Mutational analysis of a nanobody against phosphoglycerate mutase

The target was phosphoglycerate mutase from Shewanella: MSNASASTSHKTSTIFLVRHGEKQTGEDPQLTEQGKNRALALANTLSAIKLDAVYSTQYQRTEQTALPTANSQYLKISYYNPRELAEFASQLQLNSGAKVLVVGHSNTTPKLVNLLGGEPGTEINEKSEFDRLYIVTIFAPSSSEKPAAQVSTTLLKY

The starting nanobody, numbered sequentially, was: QVQLQESGGGLVQAGGSLRLSCTTSGFTSEIDILSWFRQAPGEEREFVGAIEVVFDSTDYADSVKGRFTISRDNAKNTFYLQMNSLKTEDTAVYYCAAIVRPRGGSGRMKTYWGQGTQVTVSS

Structure prediction before any mutation:
Amino acid sequence: MSNASASTSHKTSTIFLVRHGEKQTGEDPQLTEQGKNRALALANTLSAIKLDAVYSTQYQRTEQTALPTANSQYLKISYYNPRELAEFASQLQLNSGAKVLVVGHSNTTPKLVNLLGGEPGTEINEKSEFDRLYIVTIFAPSSSEKPAAQVSTTLLKY
Amino acid sequence: QVQLQESGGGLVQAGGSLRLSCTTSGFTSEIDILSWFRQAPGEEREFVGAIEVVFDSTDYADSVKGRFTISRDNAKNTFYLQMNSLKTEDTAVYYCAAIVRPRGGSGRMKTYWGQGTQVTVSS
Repeated sequence: MSNASASTSHKTSTIFLVRHGEKQTGEDPQLTEQGKNRALALANTLSAIKLDAVYSTQYQRTEQTALPTANSQYLKISYYNPRELAEFASQLQLNSGAKVLVVGHSNTTPKLVNLLGGEPGTEINEKSEFDRLYIVTIFAPSSSEKPAAQVSTTLLKY
Repeated sequence: QVQLQESGGGLVQAGGSLRLSCTTSGFTSEIDILSWFRQAPGEEREFVGAIEVVFDSTDYADSVKGRFTISRDNAKNTFYLQMNSLKTEDTAVYYCAAIVRPRGGSGRMKTYWGQGTQVTVSS
């Protein structure tokens, strides 16, 4: 489903969700070189899409994963609170027509997909899986007439 | 008035086990990360392991991975370090540290340290 025009009567929101890239050991670890390369690959994967926002939690590994995409799109990283995912999901659902990247964690990323009404699939293997790209598409009405939006979920690996 | 109090240290023979506790009090903001560090005589303080509270996820230094486990009991405001298969090299003062991050803010994270508890592993 593509909605590139403000003249449509239906707004389609697209939310790209990833876990942070490969990380070092430590208290608030940074990305490894592999993780930094993954962050660059993410930016390339999304390079044909004009993003409206890039979201991250306030951890070094998530910021570093988000940063190449944010920089290449001339956006600043906007932060969200991983303790308040339901409120963040509501915020994303109300931003009709937006295309956004959300960088999170092995637990929060699938939980956020679920909160958006999508299908998170299996749990992320925390030790080995850094390559999931969730694409959640929300077909929300332009008004509050409908009681529920229609949501689809596509899971790719990058 | 924020306090971190370690307990449970002592003397133990190599191969033995010991469980340290870190009781937290006086925090008005949520703890983001609870970490354990240790310092042997004549050495710099080194990272042992951490739990990221919001994610309930742990990470450990290679030297202790598979032998040490961090857990928590929210009802008791207490974090634990279970130390198994202890080696003489594990002899150190063990510290817990708590990191609090400002929410939505531009402020710097704050780290609070406990006083430490001695662990001595004899051969």

All structures and outcomes described here were predicted by computation, and none was measured in an experiment.

With the first mutations, E30D, E52W and V54W, the binder was predicted to bind far less tightly. In the starting design, E30 in CDR1 formed a salt bridge with target R83, while in CDR2, E52 paired with target R61 and V54 lay against target P82 and R83. The variant could not be placed reliably on the target. Lost charge pairing and crowding by the tryptophans were plausible causes, and the starting design remained the parent.

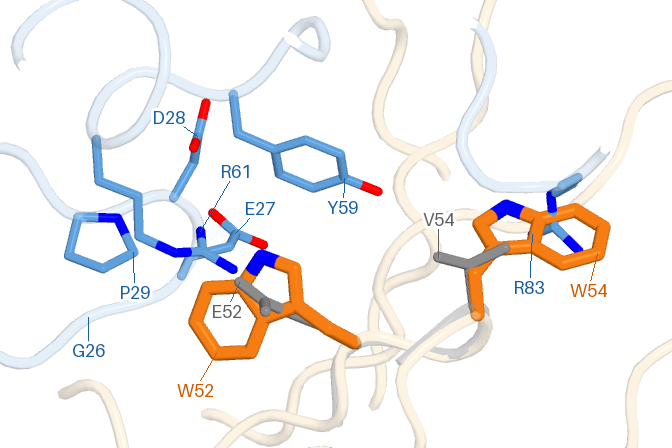
E52W and V54W overlaid on the parent's pose near target residues including R61 and R83, with old side chains gray, new ones orange and the target blue. The close-ups each come from a single predicted structure, whose polar contacts are dashed; a bond that most other predictions lack is treated as absent in the text.

According to the model, the next mutation, G105L in CDR3, likely enhanced binding. The glycine had only grazed target Q58, whereas leucine rested against target Y79, Y80 and N81, and binder F55 gained contact with target N107. A hydrophobic side chain apparently covered a partly aromatic surface that glycine could not reach. This variant became the parent.

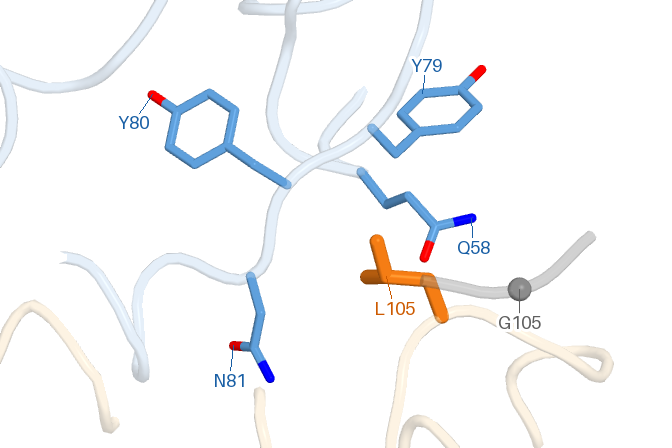
G105L beside target Q58, Y79, Y80 and N81, with the old binder overlaid on the new pose.

The third step combined I33V, I99L and G104S, for a large predicted improvement. I33 had lain against target D28 and Y59, while the smaller valine only brushed target E27 and Y59. L99 retained the contact with target E27, and S104 came just within reach of target Q58. Binder D32 gained packing with target Y59, and binder R101 with target N81 and P82, although R101's hydrogen bond to the target Q58 backbone and binder F47's contact with target E27 were lost. The loops may have settled into a better fit, but no single mutation could be credited. All three were carried forward.

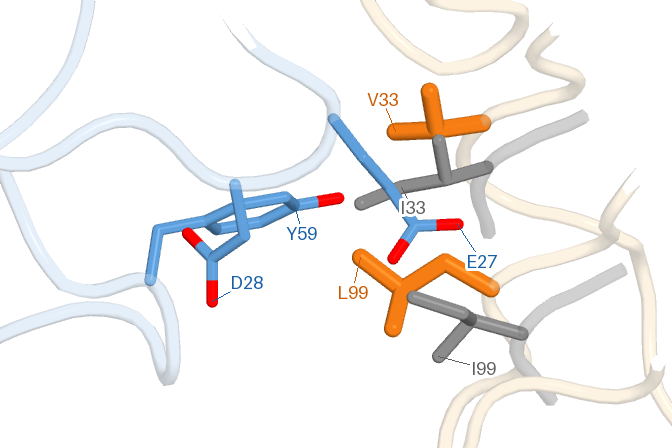
I33V and I99L beside target E27, D28 and Y59.

V54W was then made alone, and the outcome was a decline in predicted binding. Tryptophan kept contact with target R83 but exchanged valine's packing against target P82 for a hydrogen bond to its backbone. A compact aliphatic group seemed to suit the proline better, and the parent was kept.

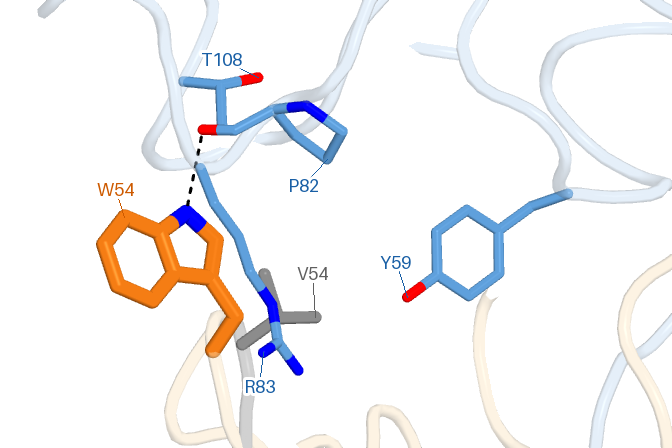
V54W among target Y59, P82, R83 and T108.

With D32K, V53Y and S104F, the binder appeared in the model to bind far less tightly, and the variant was dropped. D32 had formed a hydrogen bond with target Y59 and a salt bridge with target R83, whereas V53 and S104 made only glancing contacts. No dependable complex emerged. Lysine would be expected to repel the arginine, though the added aromatic rings may also have interfered.

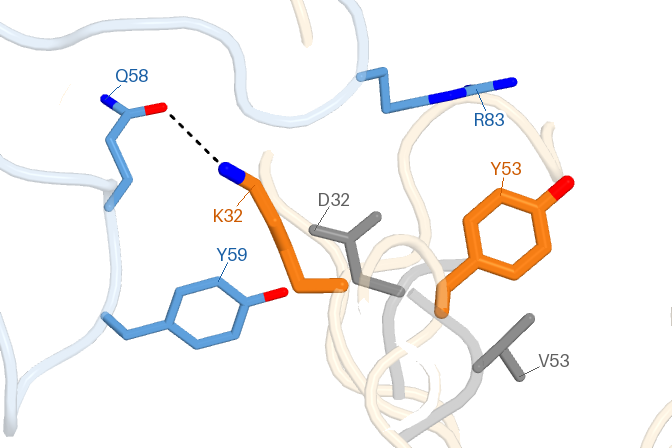
D32K and V53Y near target Q58, Y59 and R83.

The model indicated that E30S, V33T and V54I together likely diminished binding. Serine gave up the salt bridge to target R83, threonine lost valine's light contacts with target E27 and Y59, and isoleucine preserved the packing at target P82 and R83. Binder D32 also lost its salt bridge, so weaker charge pairing around target R83 was one possible explanation. The parent was unchanged.

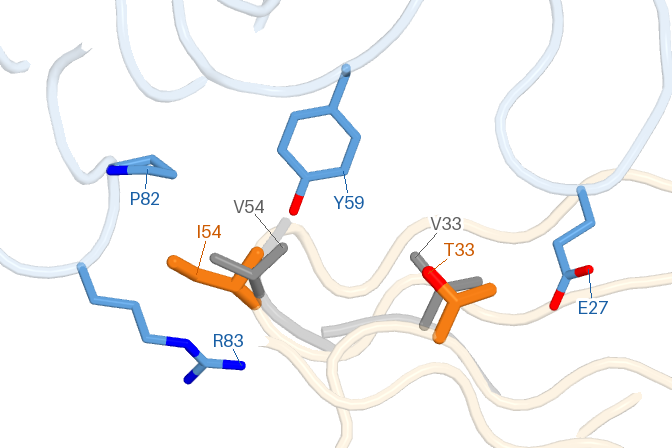
V54I and V33T with target E27, Y59, P82 and R83.

The seventh step brought D59Y, A97L and R101F, and a severe predicted impairment. In the parent, binder D59 paired with target K23, A97 lay at the edge of target E27, and R101 formed hydrogen bonds with target Q58 and N81. Phenylalanine removed a positive charge close to target R83, but could not supply those side-chain bonds, nor could tyrosine replace a salt bridge. These reasons stayed conjectural because the variant's position was uncertain, and it was set aside.

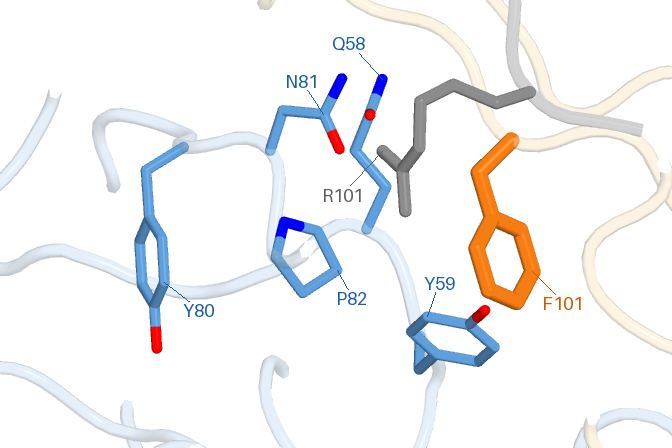
R101F overlaid on the parent's pose near target Q58, Y59, Y80, N81 and P82.

E30S and V54I were next introduced without V33T, and predicted binding was essentially unchanged, so the parent stayed. Isoleucine again matched valine's contacts, and the salt bridge from E30 to target R83 appeared dispensable. Comparison with the sixth step pointed to V33T as the harmful mutation in that combination, perhaps because it put a hydroxyl in place of a methyl group.

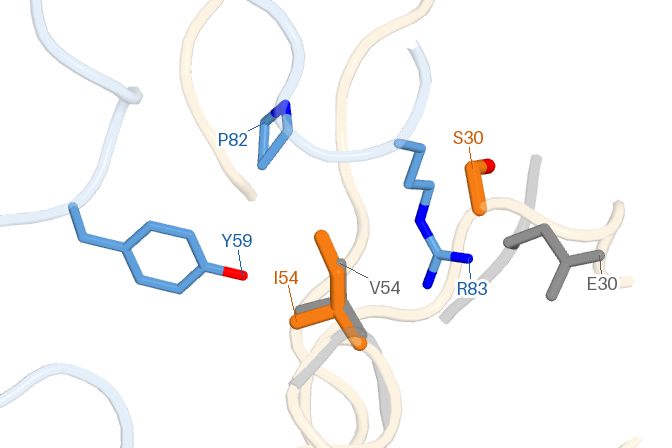
V54I and E30S beside target Y59, P82 and R83.

With E30S, D32E and R108K, the binder was predicted to bind about as tightly as the parent, which was retained. E32 preserved the hydrogen bond to target Y59 and the salt bridge to target R83, suggesting that the carboxylate mattered more than side-chain length. Neither arginine nor lysine at binder position 108 engaged the target consistently.

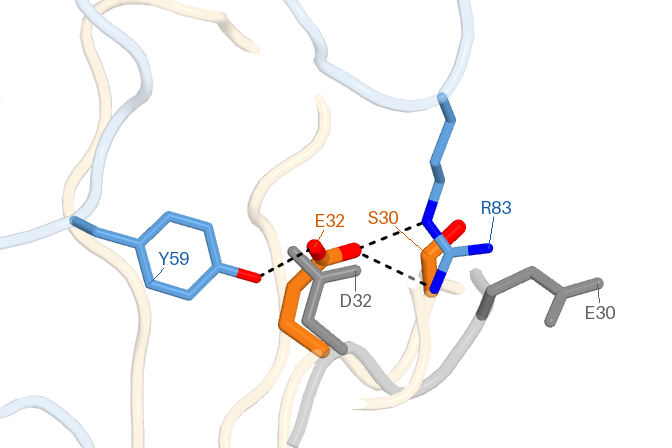
D32E and E30S beside target Y59 and R83.

By the model's account, D32T and L105Y likely weakened binding, and neither was kept. Threonine lost the salt bridge to target R83 and only skimmed target Y59, while the neighbouring binder I31 lost its backbone hydrogen bond to target R83. Tyrosine gained a hydrogen bond to target N81 but lacked leucine's contact with target Y80. Either mutation could have been responsible.

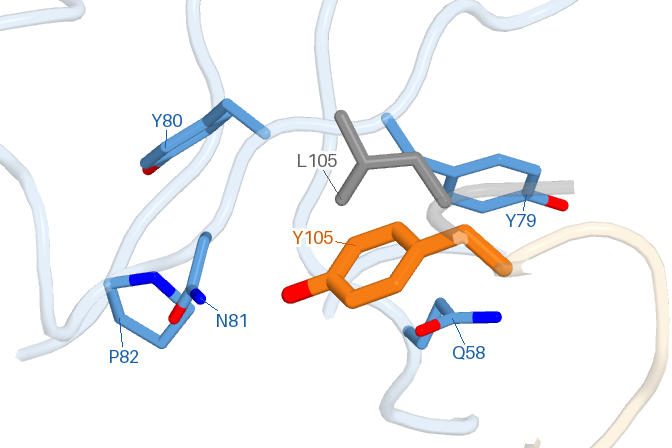
L105Y among target Q58, Y79, Y80, N81 and P82.

The eleventh step paired V53L with G107E, for a predicted improvement. L53 remained marginal to target R83, and E107 kept glycine's backbone hydrogen bond to target Q58, so their own contacts did not explain the result. The adjacent binder R108, however, gained a salt bridge with target E63, possibly because replacing a flexible glycine steadied CDR3. Both mutations passed into the new parent.

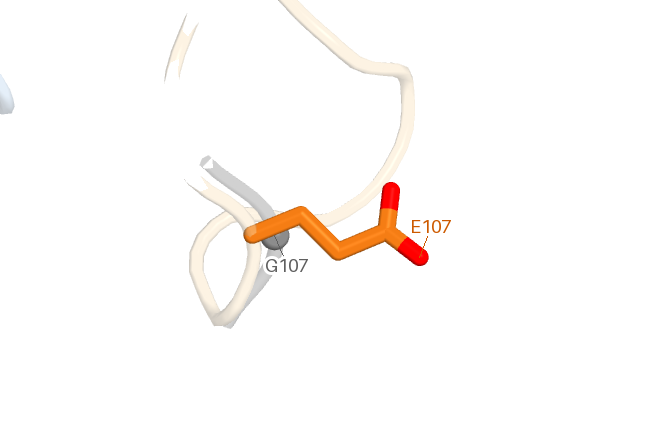
G107E, with no target residue near enough to be drawn.

The binder then received S35N, and the outcome was weaker predicted binding. Both side chains made only slight contact with target E27, but binder V33 and L99 lost their packing against that residue, and binder D59 its packing against target T25. The larger amide may have nudged this target loop away. Serine was retained.

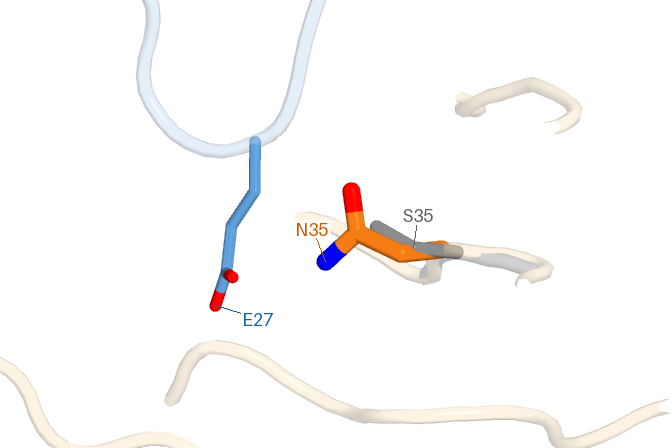
S35N beside target E27.

With S57Y and L99H, the binder was expected to bind far less tightly, and the parent stood. Tyrosine turned a faint contact with target E126 into packing against target K23 and E126, with a hydrogen bond to the lysine. Histidine kept leucine's contact with target E27 but not with target D28, and binder T111 lost packing against target E27 as binder F47 gained it. A polar ring may have fitted poorly at position 99, although the contacts did not explain so large a decline.

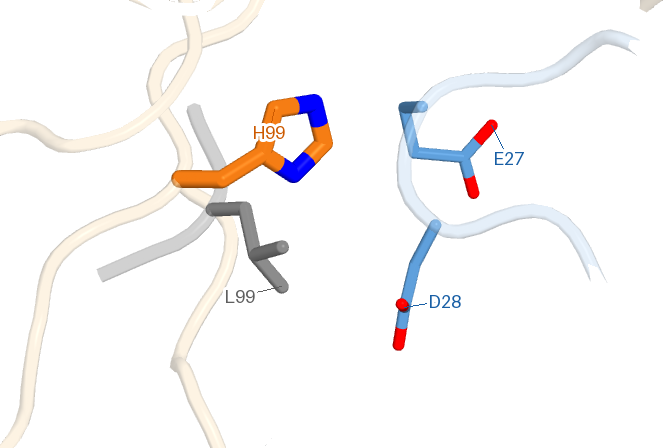
L99H beside target E27 and D28.

The model suggested that V33T and M109N greatly diminished binding, and they were discarded. Threonine loosened valine's contact with target E27, while asparagine lost methionine's packing against target Q58 and Y59, presumably being too short and polar to replace it. Binder R101 acquired a salt bridge with target D28, but binder D32 lost its own with target R83, as in the earlier variant carrying V33T.

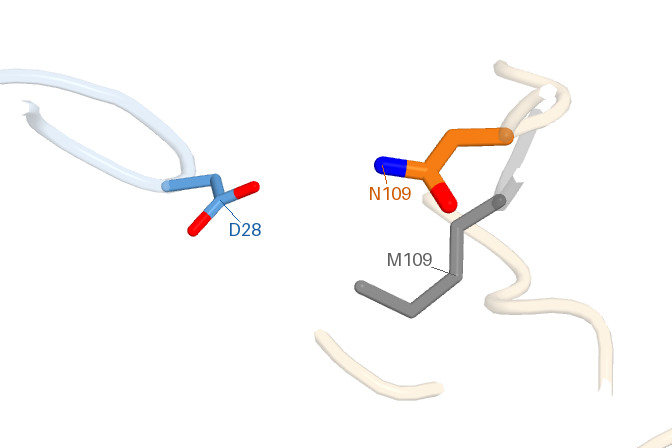
M109N near target D28, with the old binder overlaid on the new pose.

The fifteenth step introduced V33H and T111H, with a large predicted impairment. H33 added packing against target D28 and a hydrogen bond to its backbone, and H111 reproduced threonine's contacts with target E27. Elsewhere, however, binder D32 lost its salt bridge to target R83, and binder L99 and R101 lost packing against target D28 and N81, respectively. The larger rings may have made their contacts at the expense of the surrounding fit, and neither was adopted.

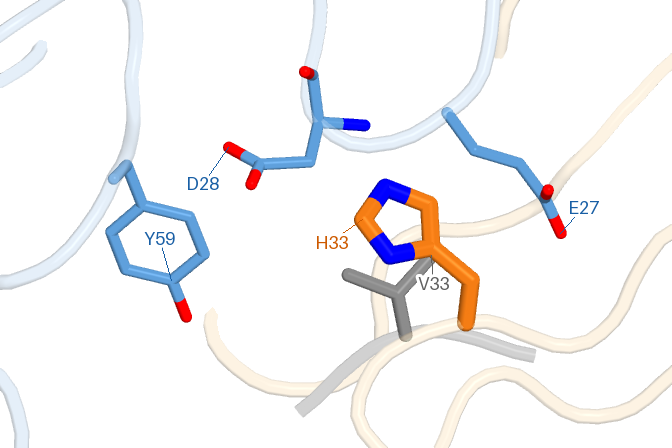
V33H beside target E27, D28 and Y59.

D32N and L105R were then made, and the outcome was a steep decline in predicted binding. The variant had no well-defined position on the target. Asparagine removed the charge that had paired with target R83, and arginine placed a charge where leucine had covered target Y79, Y80 and N81. Both were plausible liabilities, and the parent was kept.

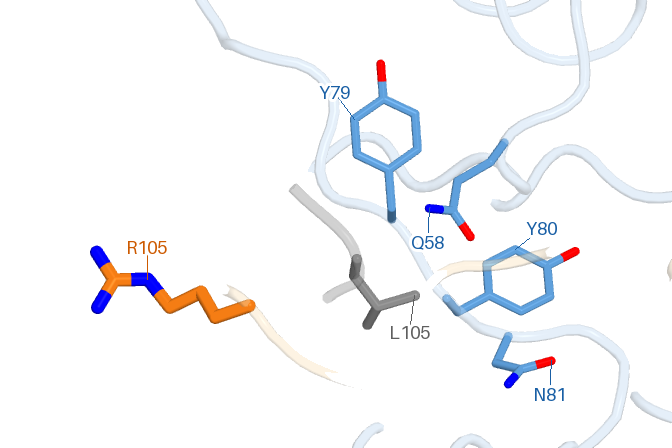
L105R overlaid on the parent's pose near target Q58, Y79, Y80 and N81.

The highest-ranked design was therefore that of the eleventh step, which carried I33V, V53L, I99L, G104S, G105L and G107E. It had a confidently modelled interface and was predicted to bind far better than the starting nanobody.

Its sequence was: QVQLQESGGGLVQAGGSLRLSCTTSGFTSEIDVLSWFRQAPGEEREFVGAIELVFDSTDYADSVKGRFTISRDNAKNTFYLQMNSLKTEDTAVYYCAALVRPRSLSERMKTYWGQGTQVTVSS

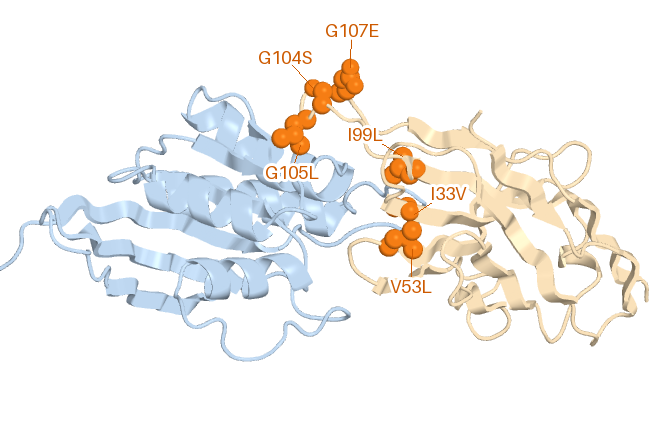
The final complex, with the target pale blue, the binder pale orange and side chains that differ from the start as orange spheres.

Overall, the predictions favored a binder that met the target's basic residues with acids and its exposed rings with moderately sized hydrophobic groups. Binder position 32 accepted aspartate or glutamate opposite target Y59 and R83, whereas the acid at position 30 was expendable. Binder E52 and D59 paired with target R61 and K23, and R108 with target E63, though these pairs were never tested in isolation. Leucine at binder position 105, against target Y79 to N81, was the clearest individual gain. The preferred designs also had valine or isoleucine at 54 against target P82, F55 and M109 against target Y59, and R101 bonded to target Q58, with the compact binder residues V33, S35, L99 and T111 around target E27.

The predictions disfavored tryptophan at binder position 54, threonine at 33 and asparagine at 35. On the weaker evidence of combined mutations, they also disfavored removing the acid at 32, placing polar or charged groups at 105 or 109, and surrounding target E27 with histidines. New hydrogen bonds did not by themselves improve predicted binding, and several came in variants that lost established packing or charge pairs.